The target is the ribonuclease P protein component.

Target sequence: MLARDHRITRGAEYKAVVRGGSRCAAVHTVTYVVATSEDRPPRFGFIVSKQVGTAVTRNTVRRRLKAVCAEALPQVRSGADVVIRALPTAASADFAQLRAEVTRCLARRAAA

Starting minibinder sequence: MTEAERRHERREAVLEQMADAFYDIAYEAAQEYIRRNGAEGGEGDEEVLREAQRVHDEVMEPGFKAMEAVDREFEAEEAQ

Predicted starting complex, target first:
């Protein structure tokens, strides 16, 4: 489970990451990263719109992406803010597919 | 669960719901633009896609402003 210290809790942070962050697009997700020099835990936000599917499907995708980010924490640099957006195809992705593409994007954009 | 913890969970949930909703609206607006302006035969497709991205970004702007306005309310609540 992704702890509260690792969650984005401000709209301004969502805006900064999506508008100004580096973008890594994959098959099921788009990962946005702002890397700072701040000495603090990395933080994550998630966007899973209704184009992904039903409320049950969206909750499943969101939970999987949160779990992927929790696993990836040791690989993410201090001070990074990350937003992960699920694309409509994420509904048909299994966990391993989501993990592979998100961890690849994090390695390219937010490596510790 | 503490009151501070409940406030943080509520704040996160509201932001997630707002981001989801505004991105959905922006996605639909961009797809509608593409559907109306897409060229059969393909020669305008790159320009149509570029303009659809502009439409998406324009729809997202009020969404981000609304999310920032909510920040101020949560910050005032936390100051109590």
């Amino acid at each position: 489970m992704l702890a509260r210290d690792h969650r984005i809790t401000r709209g301004a942070e969502y805006k900064a990451v999506v508008r100004g962050g580096s973008r890594c697009a994959a098959v099921h997700t788009v990962t946005y990263v702002v890397a700072t020099s701040e000495d603090r835990p990395p933080r994550f936000g998630f966007i899973v719109s209704k184009q992904v599917g039903t409320a049950v499907t969206r909750n499943t995708v969101r939970r999987r992406l949160k779990a992927v980010c929790a696993e990836a924490l040791p690989q993410v640099r201090s001070g990074a803010d990350v937003v992960i957006r699920a694309l409509p195809t994420a509904a048909s992705a299994d966990f391993a597919q989501l993990r592979a593409e998100v961890t690849r994007c994090l390695a390219r954009r937010a490596a510790a | 669960m503490t009151e501070a913890e409940r406030r943080h969970e509520r704040r996160e949930a509201v932001l997630e719901q707002m981001a989801d909703a505004f991105y959905d609206i922006a996605y639909e607006a961009a797809q509608e633009y593409i559907r109306r302006n897409g060229a059969e035969g393909g020669e305008g497709d790159e320009e149509v896609l570029r303009e659809a991205q502009r439409v998406h970004d324009e729809v997202m702007e009020p969404g981000f402003k609304a999310m920032e306005a909510v920040d101020r309310e949560f910050e005032a609540e936390e100051a109590q």

All structures and binding outcomes here are computed predictions, and none has been measured in an experiment.

## E12K

The E12K variant probably binds less strongly than the starting design, which remains the running best. On the binder's first helix, Glu12 forms salt bridges with the target's Arg7 and Lys66. Lysine still rests against Arg7 and reaches the target's Thr9, but it loses both bridges and brings a positive charge close to Arg7. The binder's Glu16 picks up a bridge to that arginine, apparently too little to offset the charge reversal.

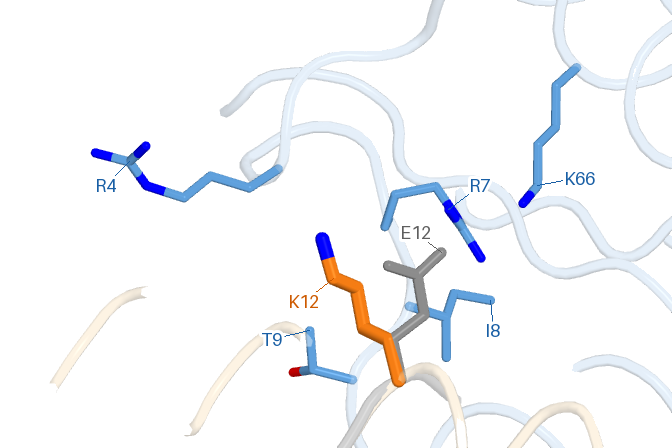
E12K, with the old side chain in gray, the new one in orange and target residues, including Arg7, Thr9 and Lys66, in blue. These views use one predicted model apiece and draw its polar contacts as dashes; a bond that most other predictions lack is treated as absent in the text.

## H8E

With H8E in place, predicted binding stays about level. His8, on the binder's first helix, lies against the target's Arg4, whereas glutamate pairs with the target's Arg10. Elsewhere the binder gains some packing but loses salt bridges to the target's Lys15 and Lys66, plus a hydrogen bond to its Thr9 backbone. The gains and losses may cancel, and the substitution is not kept.

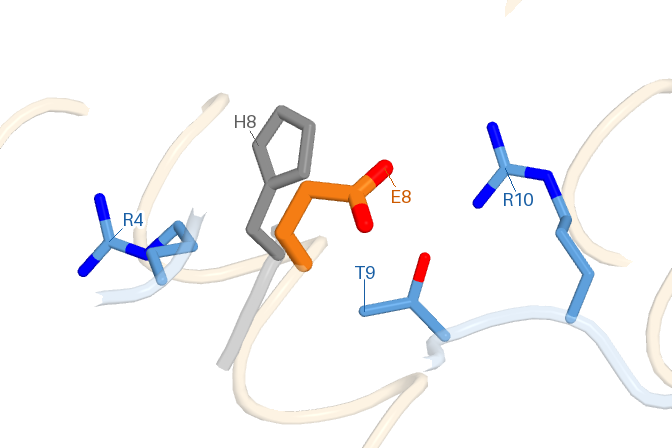
H8E beside the target's Arg4, Thr9 and Arg10.

## F64W

Swapping in F64W is predicted to make a stronger binder, and this variant becomes the running best. Phe64, on the binder's second helix, sits against Lys15, Val18 and Arg19 of a target helix. Tryptophan keeps those neighbors and extends to the target's Tyr14. Its larger ring system likely covers more of this patch, where even the charged residues offer nonpolar stems to lean on.

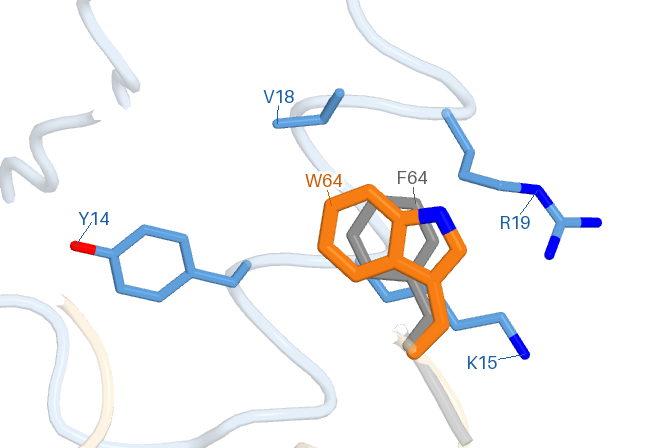
F64W with the target's Tyr14, Lys15, Val18 and Arg19.

## E16R

For E16R, the prediction is much weaker binding than the running best. The binder's Glu16, on the first helix, makes salt bridges to the target's Arg62 and Lys66. Arginine still touches Arg62, but both bridges disappear and like charges now sit side by side. Turning attraction into repulsion plausibly explains the large drop, and glutamate stays.

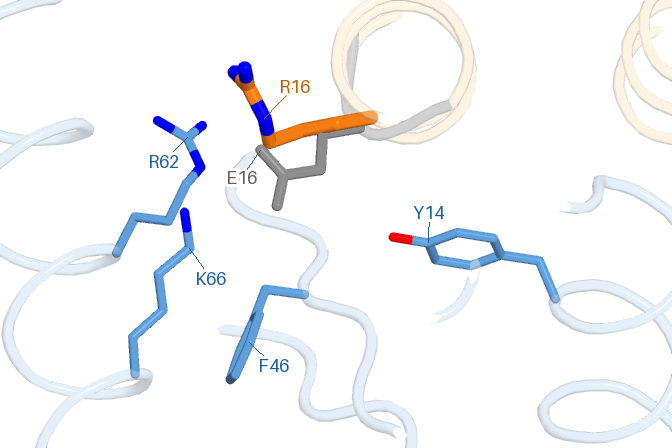
E16R among the target's Tyr14, Phe46, Arg62 and Lys66.

## D71E

Modelling suggests that D71E severely hinders recognition of the target, so it is set aside. Asp71, on the binder's second helix, rests against the target's Arg10 and hydrogen bonds to the backbone of its Gly11 and Ala12. The variant cannot be placed reliably on the target, leaving no new contacts to compare. Since the charge is unchanged, length is the likely problem: backbone hydrogen bonds need precise geometry, and an extra methylene could push the carboxylate out of position.

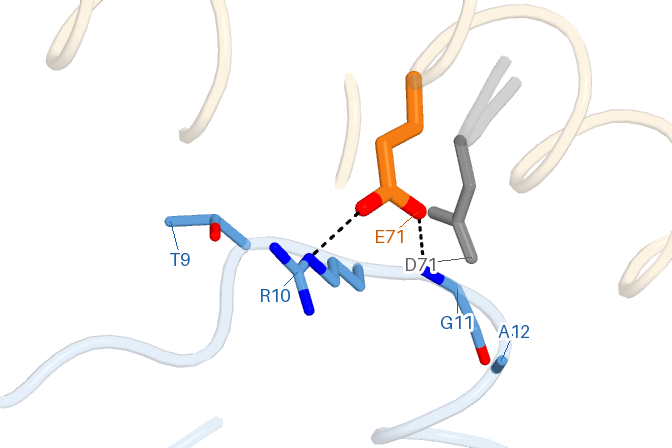
D71E next to the target's Thr9, Arg10, Gly11 and Ala12.

## L15T

Adding L15T to the binder should make predicted binding tighter, and it joins F64W in the running best. Leu15, on the binder's first helix, contacts the target's Thr9, Arg10, Gly11 and Tyr14. Threonine keeps all but Gly11 and adds a hydrogen bond to the Thr9 backbone, while the binder's Arg11 and Glu12 gain contacts along the same loop. Some contacts with the target's Ile47 and Ser49 are lost, but a small side chain with a hydroxyl seems to suit this loop better than a purely nonpolar one.

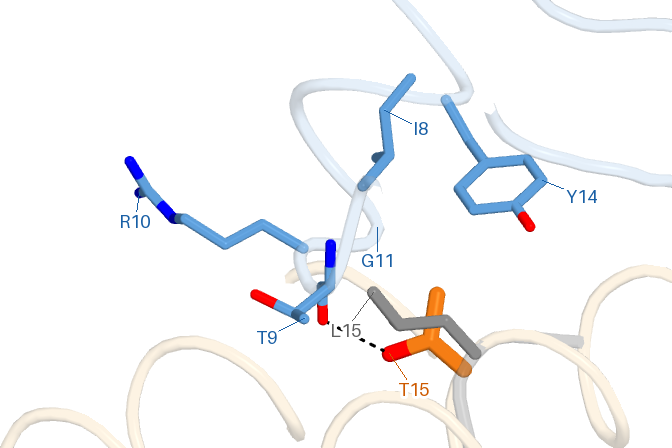
L15T with the target's Thr9, Arg10, Gly11 and Tyr14.

## E5D

The E5D variant is expected to bind about as strongly as the running best and is not carried forward. Near the start of the binder's first helix, Glu5 leans on the target's Arg4, and aspartate forms a salt bridge with that same residue. A new bridge might look like a gain, but charge pairs near the edge of an interface often add little because water competes for both partners.

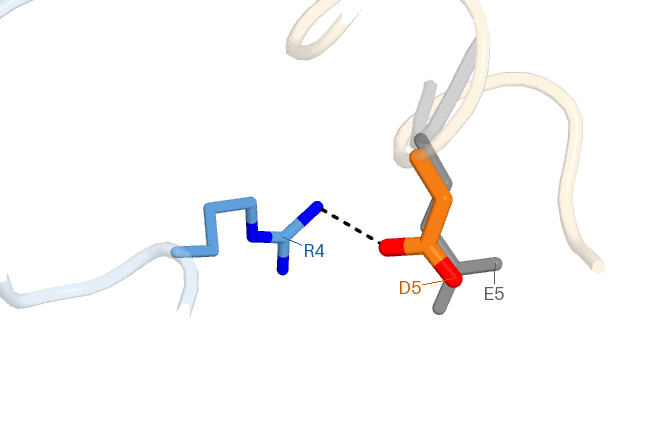
E5D beside the target's Arg4.

## E9A

With E9A in place, computed binding holds roughly steady, and the running best is unchanged. The binder's Glu9, on the first helix, has a salt bridge to the target's Arg4, while alanine makes no lasting contact. Either that bridge is worth little, or a regained contact between the binder's Ala19 and the target's Ile47 makes up for it.

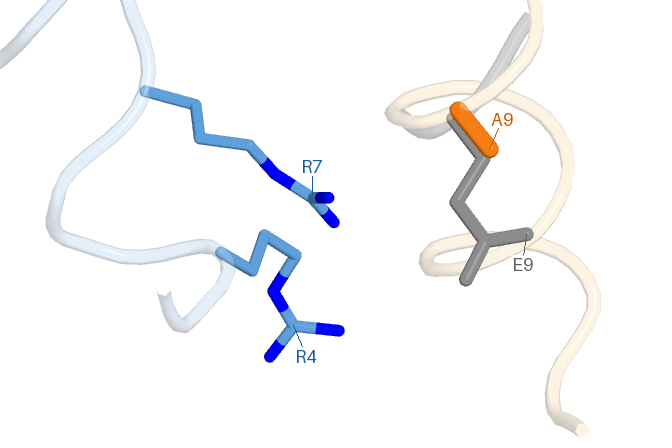
E9A with the target's Arg4 and Arg7.

## Y27A

Swapping in Y27A is predicted to leave an about equally good binder. Tyr27, further along the binder's first helix, lies against the target's Gln51, which alanine only grazes. Removing a whole aromatic ring at so little cost suggests that this contact bears little load. The running best keeps its tyrosine.

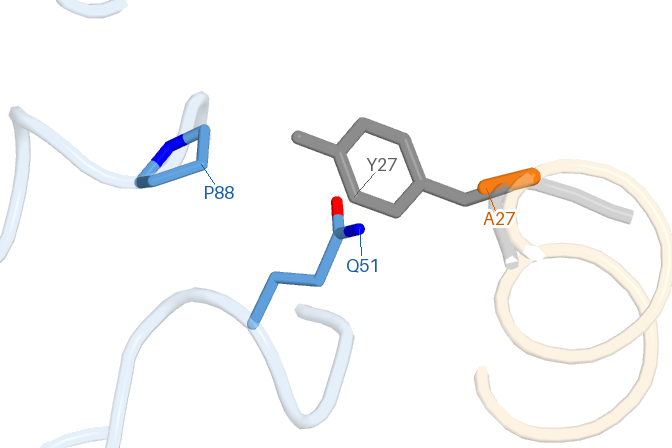
Y27A near the target's Gln51 and Pro88.

## Y23M

For Y23M, the prediction is improved binding, so the running best now carries L15T+Y23M+F64W. Tyr23, on the binder's first helix, contacts the target's Val18, along with Ile47 and Arg85 on its strands. Methionine gives up Val18, keeps the other two, and allows the binder's backbone here to hydrogen bond with Arg85. Next door, the binder's Asp24 gains hydrogen bonds to the target's Ser49 and Lys50 backbone, and its Ala19 meets Ile47 again. A slimmer, more flexible side chain may let the helix settle more snugly against the strands.

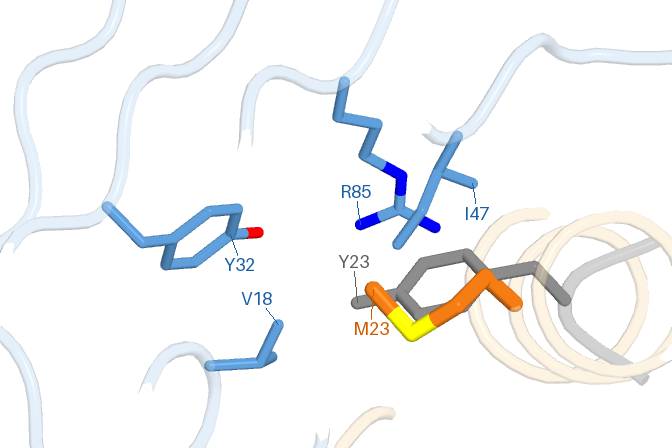
Y23M among the target's Val18, Tyr32, Ile47 and Arg85.

## M23Q

Modelling suggests that M23Q hinders recognition of the target, so the binder retains Met23. Glutamine touches the target's Ile47 and Arg85 as methionine does, but the hydrogen bonds to Arg85 from the binder's backbone and from its His56 are lost. The two side chains are similar in length, so being slimmer than tyrosine does not appear to be the whole story. A polar amide is probably a poorer partner for the nonpolar Ile47.

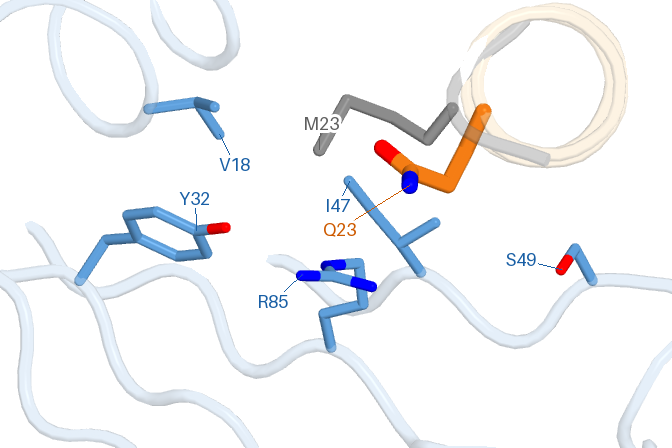
M23Q with target residues including Ile47, Ser49 and Arg85.

## Y27W

Adding Y27W should make little difference to predicted binding. In the running best, the binder's Tyr27 now rests on the target's Pro88, and tryptophan extends that contact to the target's Arg85. The extra reach brings no clear benefit and is not kept. Together with Y27A, this points to a position that tolerates very different sizes.

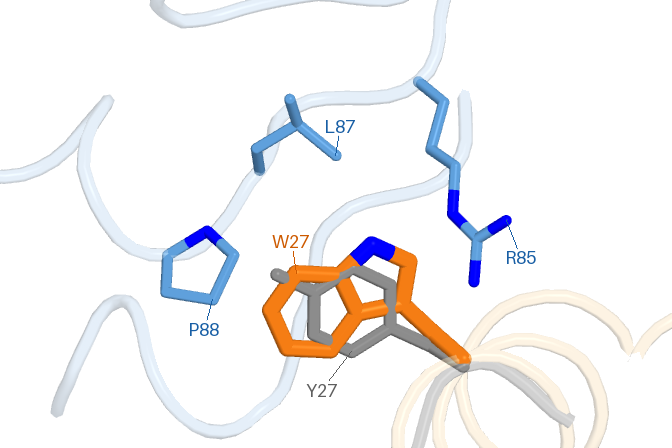
Y27W beside the target's Arg85, Leu87 and Pro88.

## E75D

The E75D variant is predicted to bind about as strongly as the running best, which stays as it is. Glu75, near the end of the binder's second helix, forms a salt bridge with the target's Arg10, and the shorter aspartate preserves it. The contrast with D71E is useful: a flexible arginine can presumably adjust to an acid of a different length more easily than a stretch of backbone can.

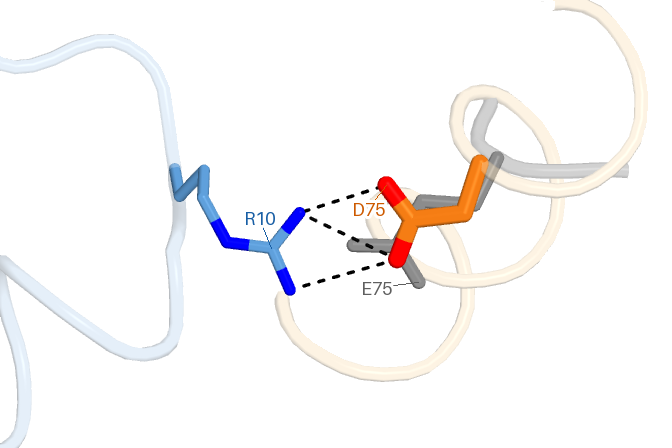
E75D next to the target's Arg10.

## W64F

With W64F in place, modelled binding falls, so the binder keeps Trp64. Returning to phenylalanine preserves contacts with the target's Lys15, Val18 and Arg19 but loses its Tyr14. The binder's Met67 now touches that tyrosine, while the backbone of its Met23 loses the hydrogen bond to the target's Arg85. The larger ring appears to remain valuable even with L15T+Y23M present.

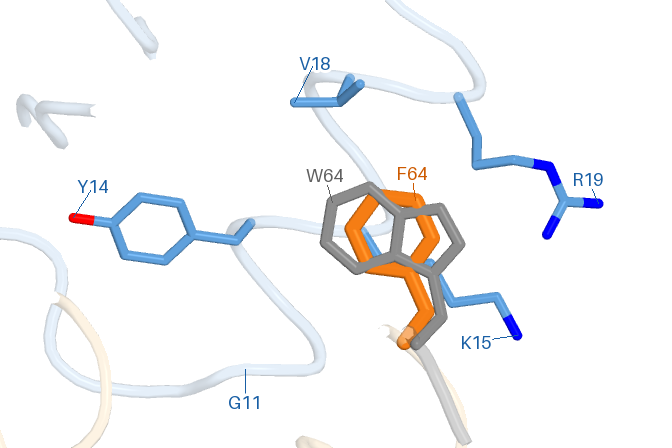
W64F with the target's Tyr14, Lys15, Val18 and Arg19.

## E75F

Swapping in E75F is expected to leave a weaker binder, and the substitution is dropped. Phenylalanine can lie against the target's Arg10 but cannot replace the salt bridge made by the binder's Glu75. The bridge between the binder's Glu12 and the target's Lys66 also disappears. Given that aspartate is tolerated, negative charge seems to matter more here than side chain length.

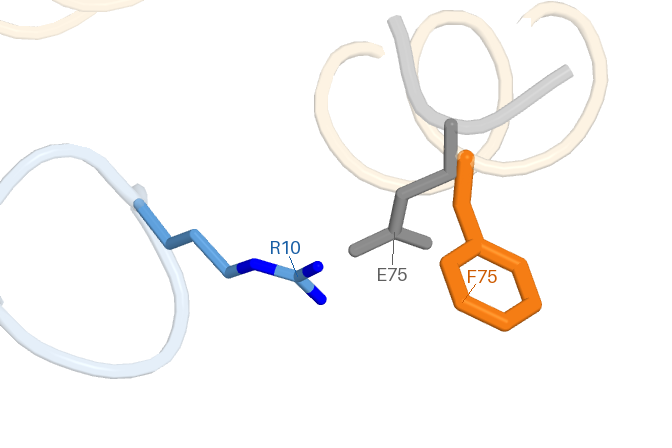
E75F beside the target's Arg10.

## E9Q

For E9Q, predicted binding is essentially unchanged, and the running best keeps Glu9. Glutamine has nearly the same shape but no charge, and it loses the salt bridge to the target's Arg4 without finding another stable contact. This agrees with E9A and strengthens the inference that the bridge is dispensable.

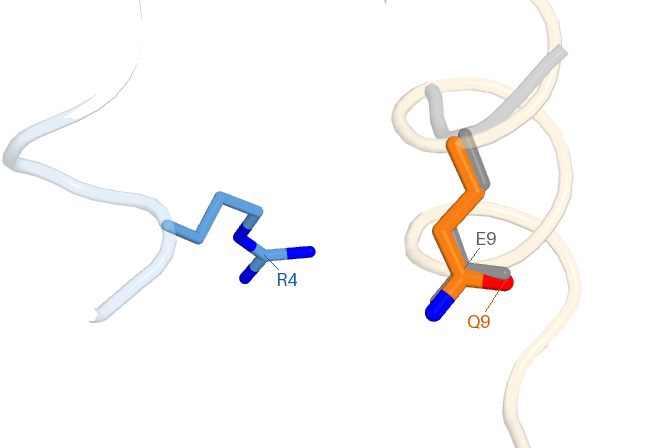
E9Q near the target's Arg4.

## What the target wants

The best design overall is L15T+Y23M+F64W, which has a confidently modelled interface and is predicted to bind far better than the starting design.

Final sequence: MTEAERRHERREAVTEQMADAFMDIAYEAAQEYIRRNGAEGGEGDEEVLREAQRVHDEVMEPGWKAMEAVDREFEAEEAQ

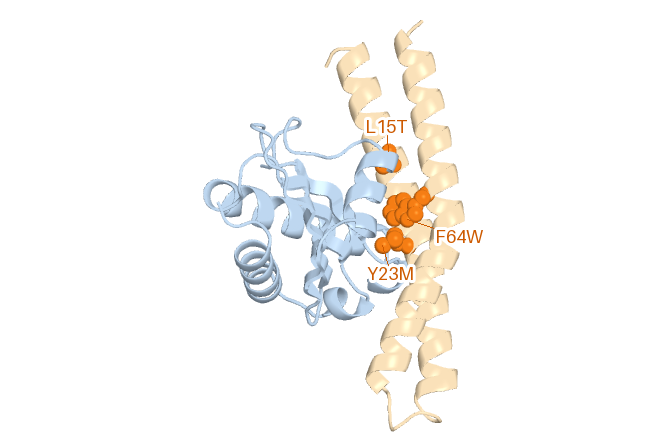
The final complex, with the target in pale blue, the binder in pale orange and the side chains of L15T+Y23M+F64W as orange spheres.

The predictions favor an acidic binder face against this positively charged site. The binder's Glu12 and Glu16 pair with the target's cluster of Arg7, Arg62 and Lys66, and either acid at binder position 75 can pair with the target's Arg10. Where the target offers backbone, short polar side chains are favored: the binder's Thr15 for the target's Thr9, and the binder's Asp71 for the target's Gly11 and Ala12. The binder's Asp20 and Asp24 also bond to target backbone, although no variant tests them.

At the nonpolar patches, the preferred shape depends on the spot. A broad tryptophan at binder position 64 spans the target helix from Tyr14 to Arg19, while a flexible methionine at binder position 23 suits the target's Ile47 and Arg85. Binder positions 5, 8, 9 and 27 are largely indifferent to the substitutions tried.

The predictions argue most strongly against arginine at binder position 16 and against lengthening the binder's Asp71. They also disfavor lysine at position 12, glutamine or tyrosine at 23, and phenylalanine at either 64 or 75.